Designing an antibody against a Planctomycetota ferredoxin

The target is a ferredoxin from Planctomycetota, possibly a single domain of it: MSKFTHHIFVCNKCKPPKHLRDGKHDSAKLRAALKKEIKRLGLKAQVRANDSGCLDQCDDGQVVVIYPQAIWYGGVTEGDAERIIHETILAGKVLEDLQIPSERLGCGKVTKKMESESSSAPSPSS

The starting antibody Fv, numbered sequentially along each chain: VH: EVQLVESGGGLVQPGGSLRLSCAASGFTFSTDFTHWVRQAPGKGLEWVASIYLYSGRTSYADSVKGRFTISADTSKNTAYLQMNSLRAEDTAVYYCARGDAAWFLNPSNPNDGLYWGQGTLVTVSS VL: DIQMTQSPSSLSASVGDRVTITCRASQSLISLLAWYQQKPGKAPKLLIYSATNLQSGVPSRFSGSRSGTDFTLTISSLQPEDFATYYCQQFDLSIPLWTFGQGTKVEIK

Folding the sequences together gives this model.
Amino acid sequence: MSKFTHHIFVCNKCKPPKHLRDGKHDSAKLRAALKKEIKRLGLKAQVRANDSGCLDQCDDGQVVVIYPQAIWYGGVTEGDAERIIHETILAGKVLEDLQIPSERLGCGKVTKKMESESSSAPSPSS
Amino acid sequence: EVQLVESGGGLVQPGGSLRLSCAASGFTFSTDFTHWVRQAPGKGLEWVASIYLYSGRTSYADSVKGRFTISADTSKNTAYLQMNSLRAEDTAVYYCARGDAAWFLNPSNPNDGLYWGQGTLVTVSS
Amino acid sequence: DIQMTQSPSSLSASVGDRVTITCRASQSLISLLAWYQQKPGKAPKLLIYSATNLQSGVPSRFSGSRSGTDFTLTISSLQPEDFATYYCQQFDLSIPLWTFGQGTKVEIK
């Protein structure tokens, strides 16, 4: 049994997307926003947001991953935190606009016939 | 006191339409799902549809996709099930159920986070 | 899709008997399994949530347990008010779908 139903890791080595260059977006603000909503909903024992080191995905920064669900989000800013908590954590929906395509992950050679249950989020549109 | 009241059931011919309502009172949840669950005479429980009230996101059982639409009016604290193209197999008692999604994640929460109405009968018959 | 296989479909028992009802999930990651009691003409009543937690106001003779994908509802000493139909139900947080077992009717012998 895992300690948390959802363990959120925020890469603290990722840079914001280039178009967000104004210094107002960073991983610490993103993690703080996630933690604030987790605390507000009384879920601190079930859902955890921690820093990670490099996740080898910085080109898609800011990167957030959720385990054991194996959901990989890129281009994330603190403005997405509430939506991630409500839609992904509570409602079980993978947010397609944030999802890093599998071809950009280390498993970029995933074949059509092999949609492993550990790497397949629900259909991106569901 | 928490209360759910279904209404709108009745007799309808195949191909017809009905709109069910689920009026809620006494709820204070910020992360509510509302569900419709049906039970054909002498049969088991079958989930039909859900709406996440925070975002309006919906989900449907395959047996009703394209024919039924769940919606909510949060100002009236009421959820709806619009049922179109009704078939004889849609004959059932329809229950609404409402609960706090965060409660399902927090196993220490002793409160009843899931409440059921008493049901409304829909009969689809020529 | 997660499927729940509930057994037995019915059983006959006497007051005082120990009753065991089993649900098997088709996938191993379910931790949010609930057990419901339903009497004729009434809405379902939640008994057990998250596989093992007793809902407030439910008698302690009811208990839930889990072994892998097998989930069990036990009534340690059946009472007259326990003759009802019982359903397991899972809520998959990654896909917010509700899936019910087929039901187990507990009848008086």
């Amino acid at each position: 049994m895992s300690k948390f139903t959802h363990h959120i890791f925020v890469c603290n080595k990722c840079k914001p997307p280039k178009h967000l260059r104004d210094g107002k977006h960073d991983s610490a603000k993103l993690r703080a926003a996630l933690k604030k909503e987790i605390k507000r909903l009384g879920l601190k024992a079930q859902v955890r947001a921690n820093d990670s080191g490099c996740l080898d995905q910085c080109d898609d920064g800011q990167v957030v991953v959720i385990y054991p669900q194996a959901i990989w989000y890129g281009g994330v800013t603190e403005g997405d935190a509430e939506r991630i908590i409500h839609e992904t954590i509570l409602a079980g929906k993978v947010l397609e606009d944030l999802q890093i395509p599998s071809e950009r992950l280390g498993c970029g050679k995933v074949t059509k016939k092999m949609e492993s249950e550990s790497s397949s989020a629900p259909s991106p549109s569901s | 006191e928490v209360q759910l009241v279904e209404s709108g059931g009745g007799l309808v011919q195949p191909g017809g339409s009905l709109r069910l309502s689920c009026a809620a009172s006494g709820f204070t949840f910020s992360t509510d799902f509302t569900h419709w669950v049906r039970q054909a005479p002498g049969k088991g429980l079958e989930w039909v549809a859900s709406i996440y009230l925070y975002s309006g996101r919906t989900s449907y059982a395959d047996s009703v996709k394209g024919r039924f639409t769940i919606s909510a009016d949060t100002s009236k604290n009421t959820a709806y099930l619009q049922m179109n193209s009704l078939r004889a197999e849609d004959t059932a008692v329809y229950y609404c159920a409402r609960g706090d999604a965060a409660w399902f994640l927090n196993p220490s929460n002793p409160n009843d986070g899931l409440y059921w109405g008493q049901g409304t009968l829909v009969t689809v018959s020529s | 899709d997660i499927q729940m296989t509930q057994s037995p479909s019915s059983l006959s028992a006497s007051v005082g008997d120990r009753v065991t009802i089993t649900c098997r999930a088709s996938q191993s990651l379910i931790s949010l399994l609930a057990w419901y009691q339903q009497k004729p003409g009434k809405a379902p009543k939640l008994l057990i949530y998250s596989a093992t937690n007793l809902q407030s106001g439910v008698p302690s003779r009811f208990s839930g347990s889990r072994s892998g994908t097998d989930f069990t509802l036990t009534i340690s000493s059946l009472q007259p008010e326990d003759f009802a139909t019982y359903y397991c139900q899972q809520f998959d947080l990654s896909i917010p779908l509700w899936t019910f077992g087929q039901g187990t009717k507990v009848e008086i012998k």

Every structure and effect on binding here is computed by a predictive model, not measured.

1. What would you expect from heavy P107H with light L93I+P96F? Heavy Pro107 has no steady contact, light Leu93 rests on target His6, and light Pro96 on target Ala91 and Gly92. Expect weaker binding, likely. The model cannot place this variant with confidence. Losing two prolines may loosen the loops, but no single edit can be blamed.

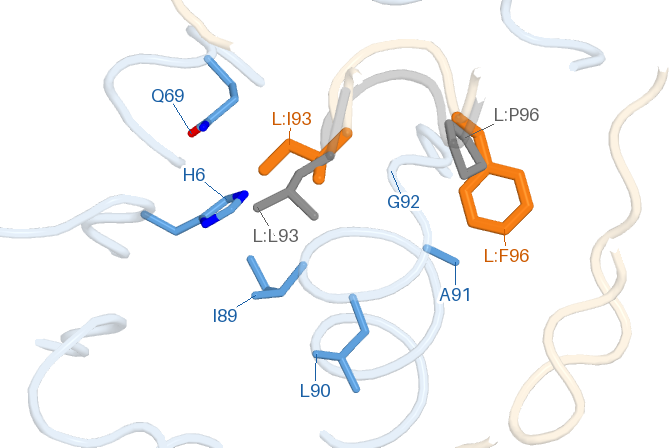
Light L93I+P96F overlaid on the earlier pose near target His6, Ala91 and Gly92, with old side chains gray, new ones orange and target residues blue. Each close-up shows one of several predicted models, with close polar atoms joined by dashes; a bond that most other predictions lack is treated as absent in the text.

2. Verdict on heavy Y54D+S55N, where Tyr54 hydrogen-bonds to target Glu82 and leans on His86, and Ser55 hydrogen-bonds to target Glu87? Detrimental, the model predicts. No reliable pose emerges. Plausibly, aspartate gives up the ring's surface and brings negative charge to an acidic patch.

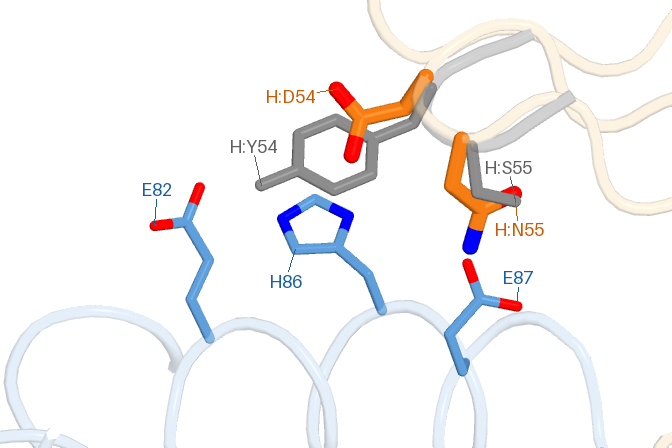
Heavy Y54D+S55N overlaid on the earlier pose beside target Glu82, His86 and Glu87.

3. Briefly: heavy S30E+N106R+L114Y and binding? Only Asn106 has steady contacts, hydrogen-bonding to the target's Gly42 backbone and touching Gln46. The prediction improves, and these edits carry forward. Heavy Glu30 forms a salt bridge with target Arg40, while heavy Arg106 bonds to the target's Leu41 backbone and lies along Leu43. Either could explain the gain; heavy Tyr114 makes no lasting contact.

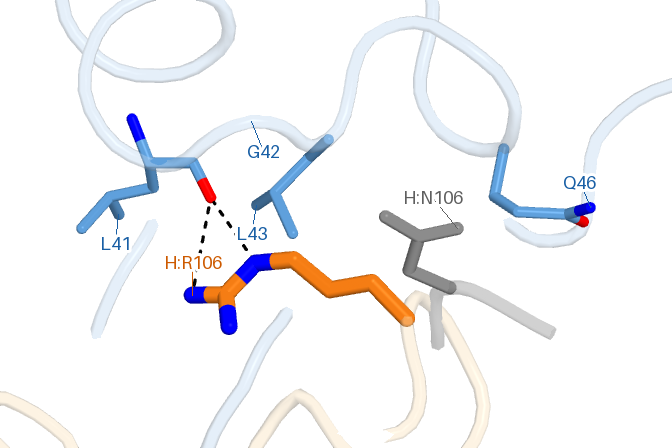
Heavy N106R with target Leu41, Gly42, Leu43 and Gln46.

4. What would you expect from heavy S55A+R57L+A101K with light P96N? Heavy Ser55 and Arg57 both hold target Glu87, heavy Ala101 touches target Leu90, and light Pro96 lies against target Ala91 to Lys93. Expect much weaker binding than the best design so far. The pose becomes uncertain, perhaps because Glu87 loses both polar partners while a lysine arrives beside hydrophobic Leu90.

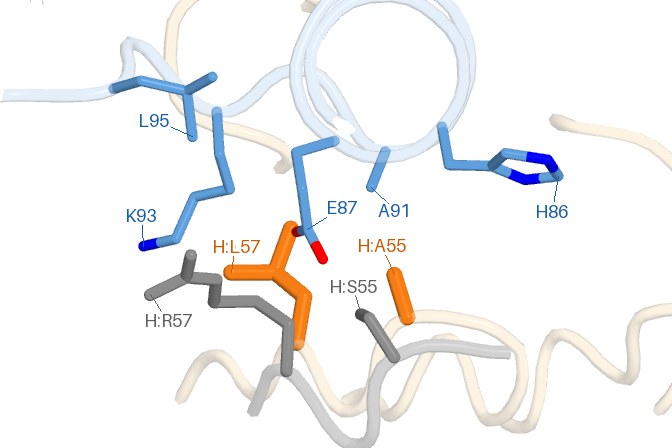
Heavy R57L+S55A overlaid on the earlier pose near target Glu87, Ala91 and Lys93.

5. Verdict on heavy Y52F+L105I+R106L? Tyr52 hydrogen-bonds to target His86, Leu105 sits against target Thr5, Leu43 and Gln46, and Arg106 bonds to the target's Leu41 backbone. Strongly detrimental, by prediction. The model finds no convincing placement. Neither phenylalanine nor leucine can supply the old side-chain hydrogen bonds, which may be the cost.

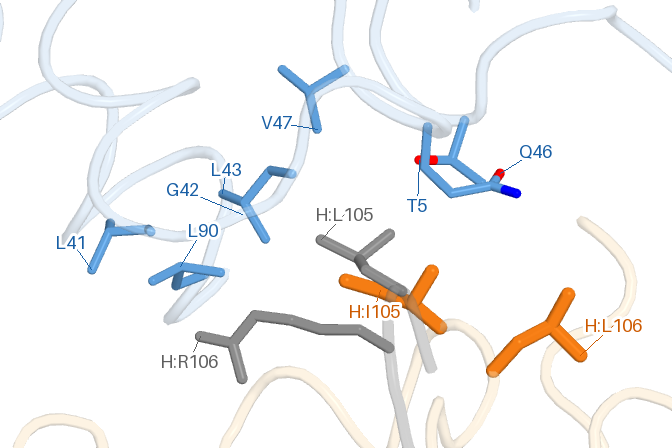
Heavy L105I+R106L overlaid on the earlier pose near target Leu41, Leu43 and Gln46.

6. Briefly: heavy E30D+Y54P with light P96L, and binding? Heavy Glu30 pairs with target Arg40, heavy Tyr54 meets target Glu82 and His86, and light Pro96 meets target Ala91 to Lys93. Predicted binding is badly impaired. With no trustworthy pose, we can only suspect that aspartate falls short of Arg40, or that proline removes a useful ring and strains its loop.

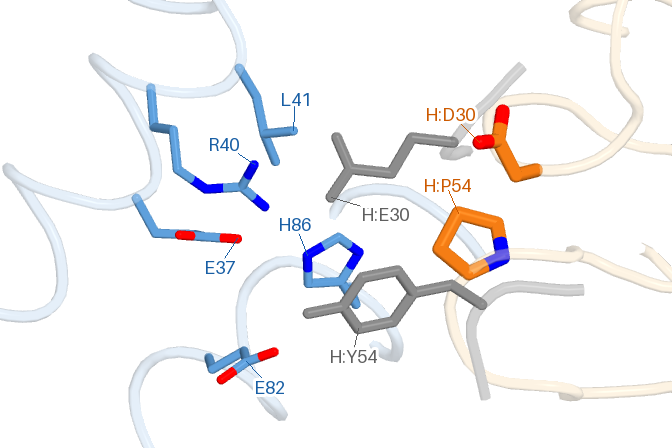
Heavy Y54P+E30D overlaid on the earlier pose near target Arg40, Glu82 and His86.

7. What would you expect from heavy T31N+S59P with light L93V? Heavy Thr31 rests on target Leu90, heavy Ser59 grazes target Lys93, and light Leu93 now only brushes target Gln69, Thr88 and Gly92. Expect weaker binding, likely. Light Val93 settles on target Gly92, but heavy Asn31 only skims the target and heavy Pro59 loses touch. Heavy Arg57 also loses its salt bridge to target Glu87, a possible cause.

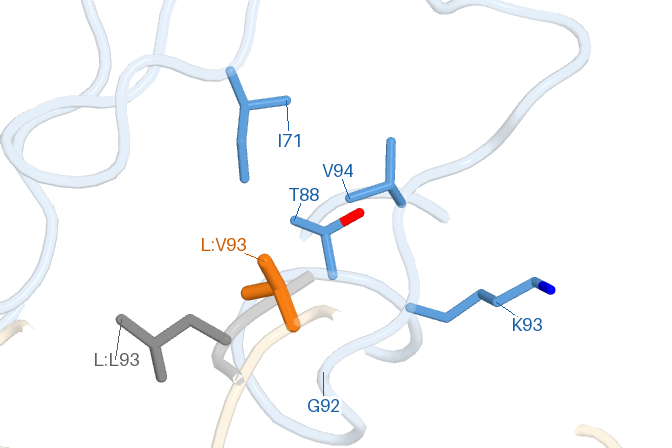
Light L93V near target Thr88, Gly92 and Lys93, with the old binder overlaid on the new pose.

8. Verdict on heavy T31S with light L93R, replacing that same threonine on target Leu90 and that same loosely engaged leucine? Highly beneficial, the model predicts, and both edits are kept. Heavy Ser31 hydrogen-bonds to target His86, while light Arg93 bonds to the target's Leu90 backbone and lies over Ala91. The pose shifts, bringing heavy Tyr52 to the target's His86 backbone and heavy Tyr54 against target Arg83. Arginine's reach probably suits exposed carbonyls at the helix end, though the two edits cannot be separated.

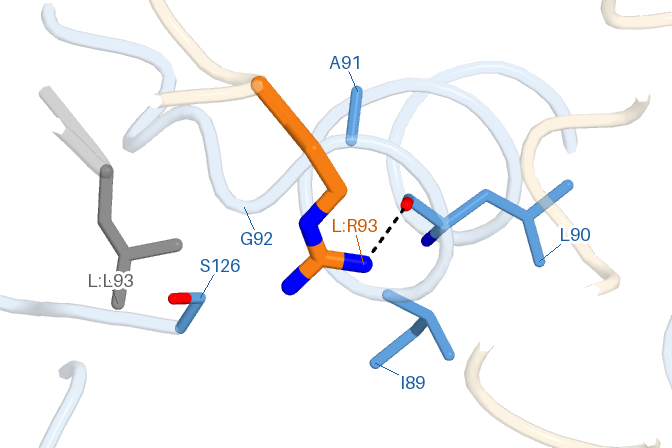
Light L93R near target Leu90, Ala91 and Gly92, with the old binder overlaid on the new pose.

9. Briefly: heavy R57M with light S94E, and binding? Heavy Arg57 pairs with target Glu87, and light Ser94 makes a backbone-to-backbone hydrogen bond with target Ala91; both touch target Lys93. The prediction falls sharply. Heavy Met57 touches target Ala91 and Lys93 but cannot form a salt bridge, light Glu94 disengages, and the pose shifts. The lost polar links seem to outweigh any relief from removing a positive charge beside Lys93.

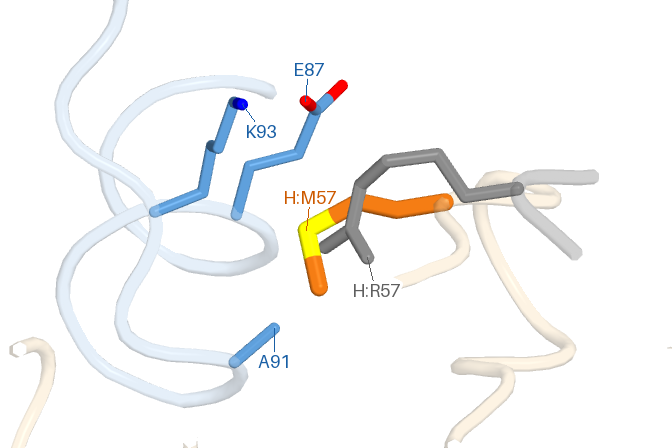
Heavy R57M with target Glu87, Ala91 and Lys93.

10. What would you expect from heavy G99V+N109G with light L97I+W98M, when none of these residues steadily touches the target? Expect stronger binding, probably; this becomes the best design so far. The new residues make no steady contact either, so direct contacts do not explain the gain. Heavy Leu105 gains target His6 and heavy Arg106 gains target Gln46, suggesting that the loop is better positioned.

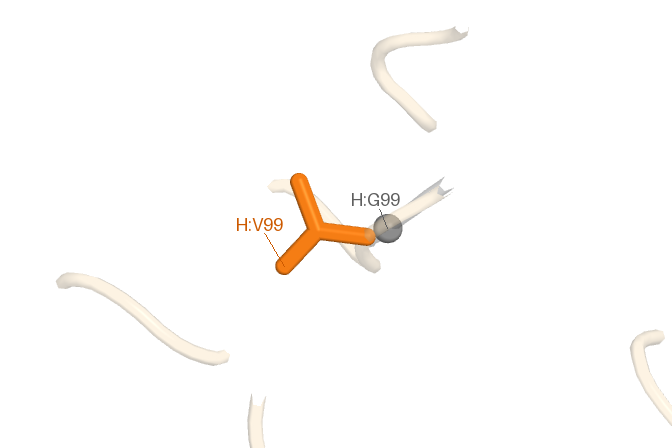
Heavy G99V, with no target residue close enough to be drawn.

11. Verdict on heavy S31R+Y52F+Y54L with light R93Y? Heavy Ser31 bonds to target His86, while heavy Tyr52, heavy Tyr54 and light Arg93 bond to the target's backbone at His86, Arg83 and Leu90, respectively. Very detrimental, as modelled. The pose shifts and those bonds vanish, although heavy Arg31 finds the target's Leu41 backbone. Heavy Phe52, heavy Leu54 and light Tyr93 make only nonpolar contact, apparently a poor substitute along this helix.

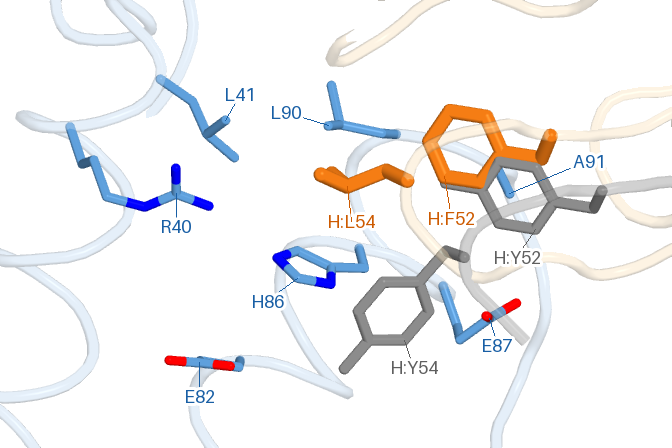
Heavy Y52F+Y54L near target Glu82, His86, Glu87, Leu90 and Ala91.

12. Briefly: heavy L105I+R106P with light D92P, and binding? Heavy Leu105 nestles among target His6, Leu43, Ile89 and Leu90, heavy Arg106 holds the target's Leu41 backbone, and light Asp92 has no steady contact. Computed binding suffers greatly. Heavy Ile105 touches only target Gln46, heavy Pro106 hardly reaches it, and light Pro92 stays clear. Altered branching and a rigid proline may pull the heavy loop off the hydrophobic patch.

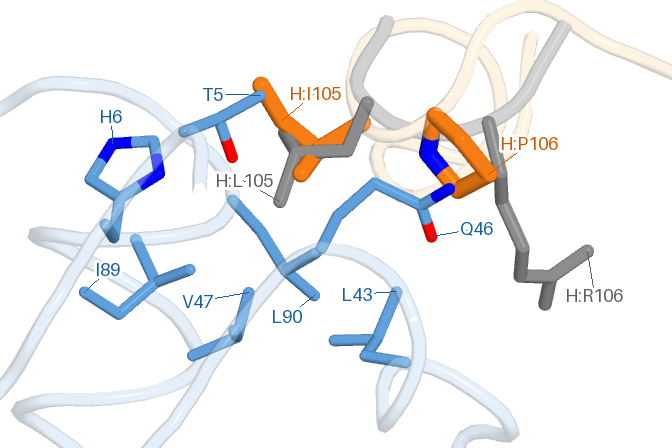
Heavy L105I+R106P near target His6, Leu43, Gln46, Ile89 and Leu90.

13. What would you expect from heavy S31R+F33V, where Ser31 bonds to target His86 and Phe33 covers target Ala91? Expect much weaker binding, likely. Heavy Arg31 lies against target Leu41, His86 and Leu90, but lacks the hydrogen bond and sits near the like charge of Arg40. Heavy Val33 seems too short to reach Ala91. Either change could be responsible.

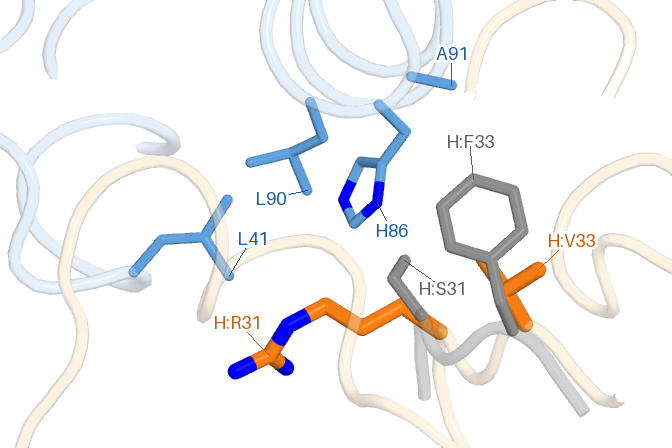
Heavy S31R+F33V with target Leu41, His86, Leu90 and Ala91.

14. Verdict on heavy S31N+R57K with light S94M, whose original residues bond to target His86, Glu87 and the Ala91 backbone, respectively? Markedly detrimental, in the prediction. Heavy Asn31 keeps the His86 bond, but heavy Lys57 makes no steady contact, and light Met94 trades the backbone bond for a touch on target Gly92. Positive charge alone seems insufficient at heavy 57, where arginine offers more reach and a broader bonding group.

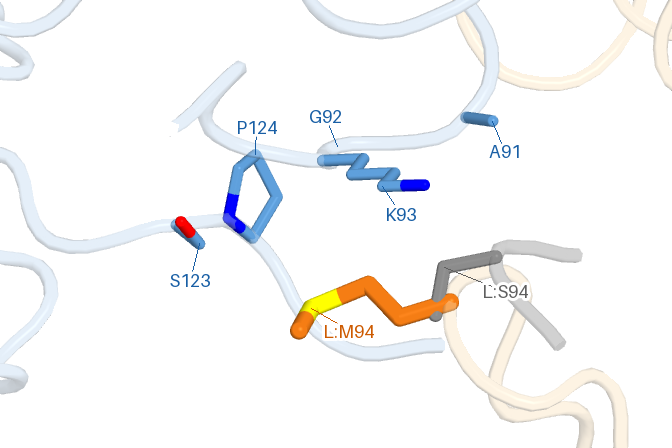
Light S94M near target Ala91, Gly92 and Lys93.

The best design overall is variant 10, predicted to bind far better than the start. It carries heavy S30E+T31S+G99V+N106R+N109G+L114Y and light L93R+L97I+W98M: VH: EVQLVESGGGLVQPGGSLRLSCAASGFTFESDFTHWVRQAPGKGLEWVASIYLYSGRTSYADSVKGRFTISADTSKNTAYLQMNSLRAEDTAVYYCARVDAAWFLRPSGPNDGYYWGQGTLVTVSS VL: DIQMTQSPSSLSASVGDRVTITCRASQSLISLLAWYQQKPGKAPKLLIYSATNLQSGVPSRFSGSRSGTDFTLTISSLQPEDFATYYCQQFDRSIPIMTFGQGTKVEIK

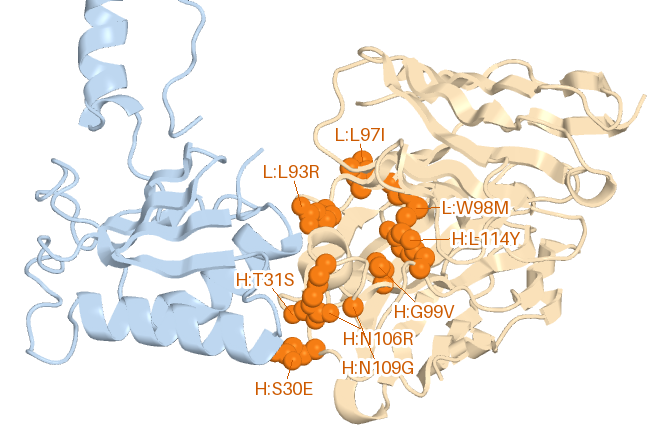
The final complex, with the target pale blue, the binder pale orange and side chains that differ from the start as orange spheres.

What does this target want? The predictions favor a binder that follows its helix from Glu82 to Ala91, combining close fit with hydrogen bonds. On the heavy chain, that means small, polar Ser31 for target His86, aromatic Phe33 over target Ala91, tyrosines at 52 and 54 bonding to the helix backbone, and Ser55 and Arg57 for target Glu87. Light Arg93 and Ser94 hold the target's backbone at Leu90 and Ala91.

Alongside, they favor heavy Leu105 in the target's patch of His6, Leu43, Ile89 and Leu90, with small heavy Ala101 beside Leu90. Long, charged side chains suit heavy 106 and 30: arginine for the target's Leu41 backbone and glutamate for its Arg40, despite nearby acidic residues.

The predictions discourage stripping the tyrosine hydroxyls, replacing heavy Arg57, enlarging heavy Ser31, disturbing heavy Leu105 and Arg106, or substituting light Ser94 or Pro96. Since every edit came with others, these preferences are inferences from combinations.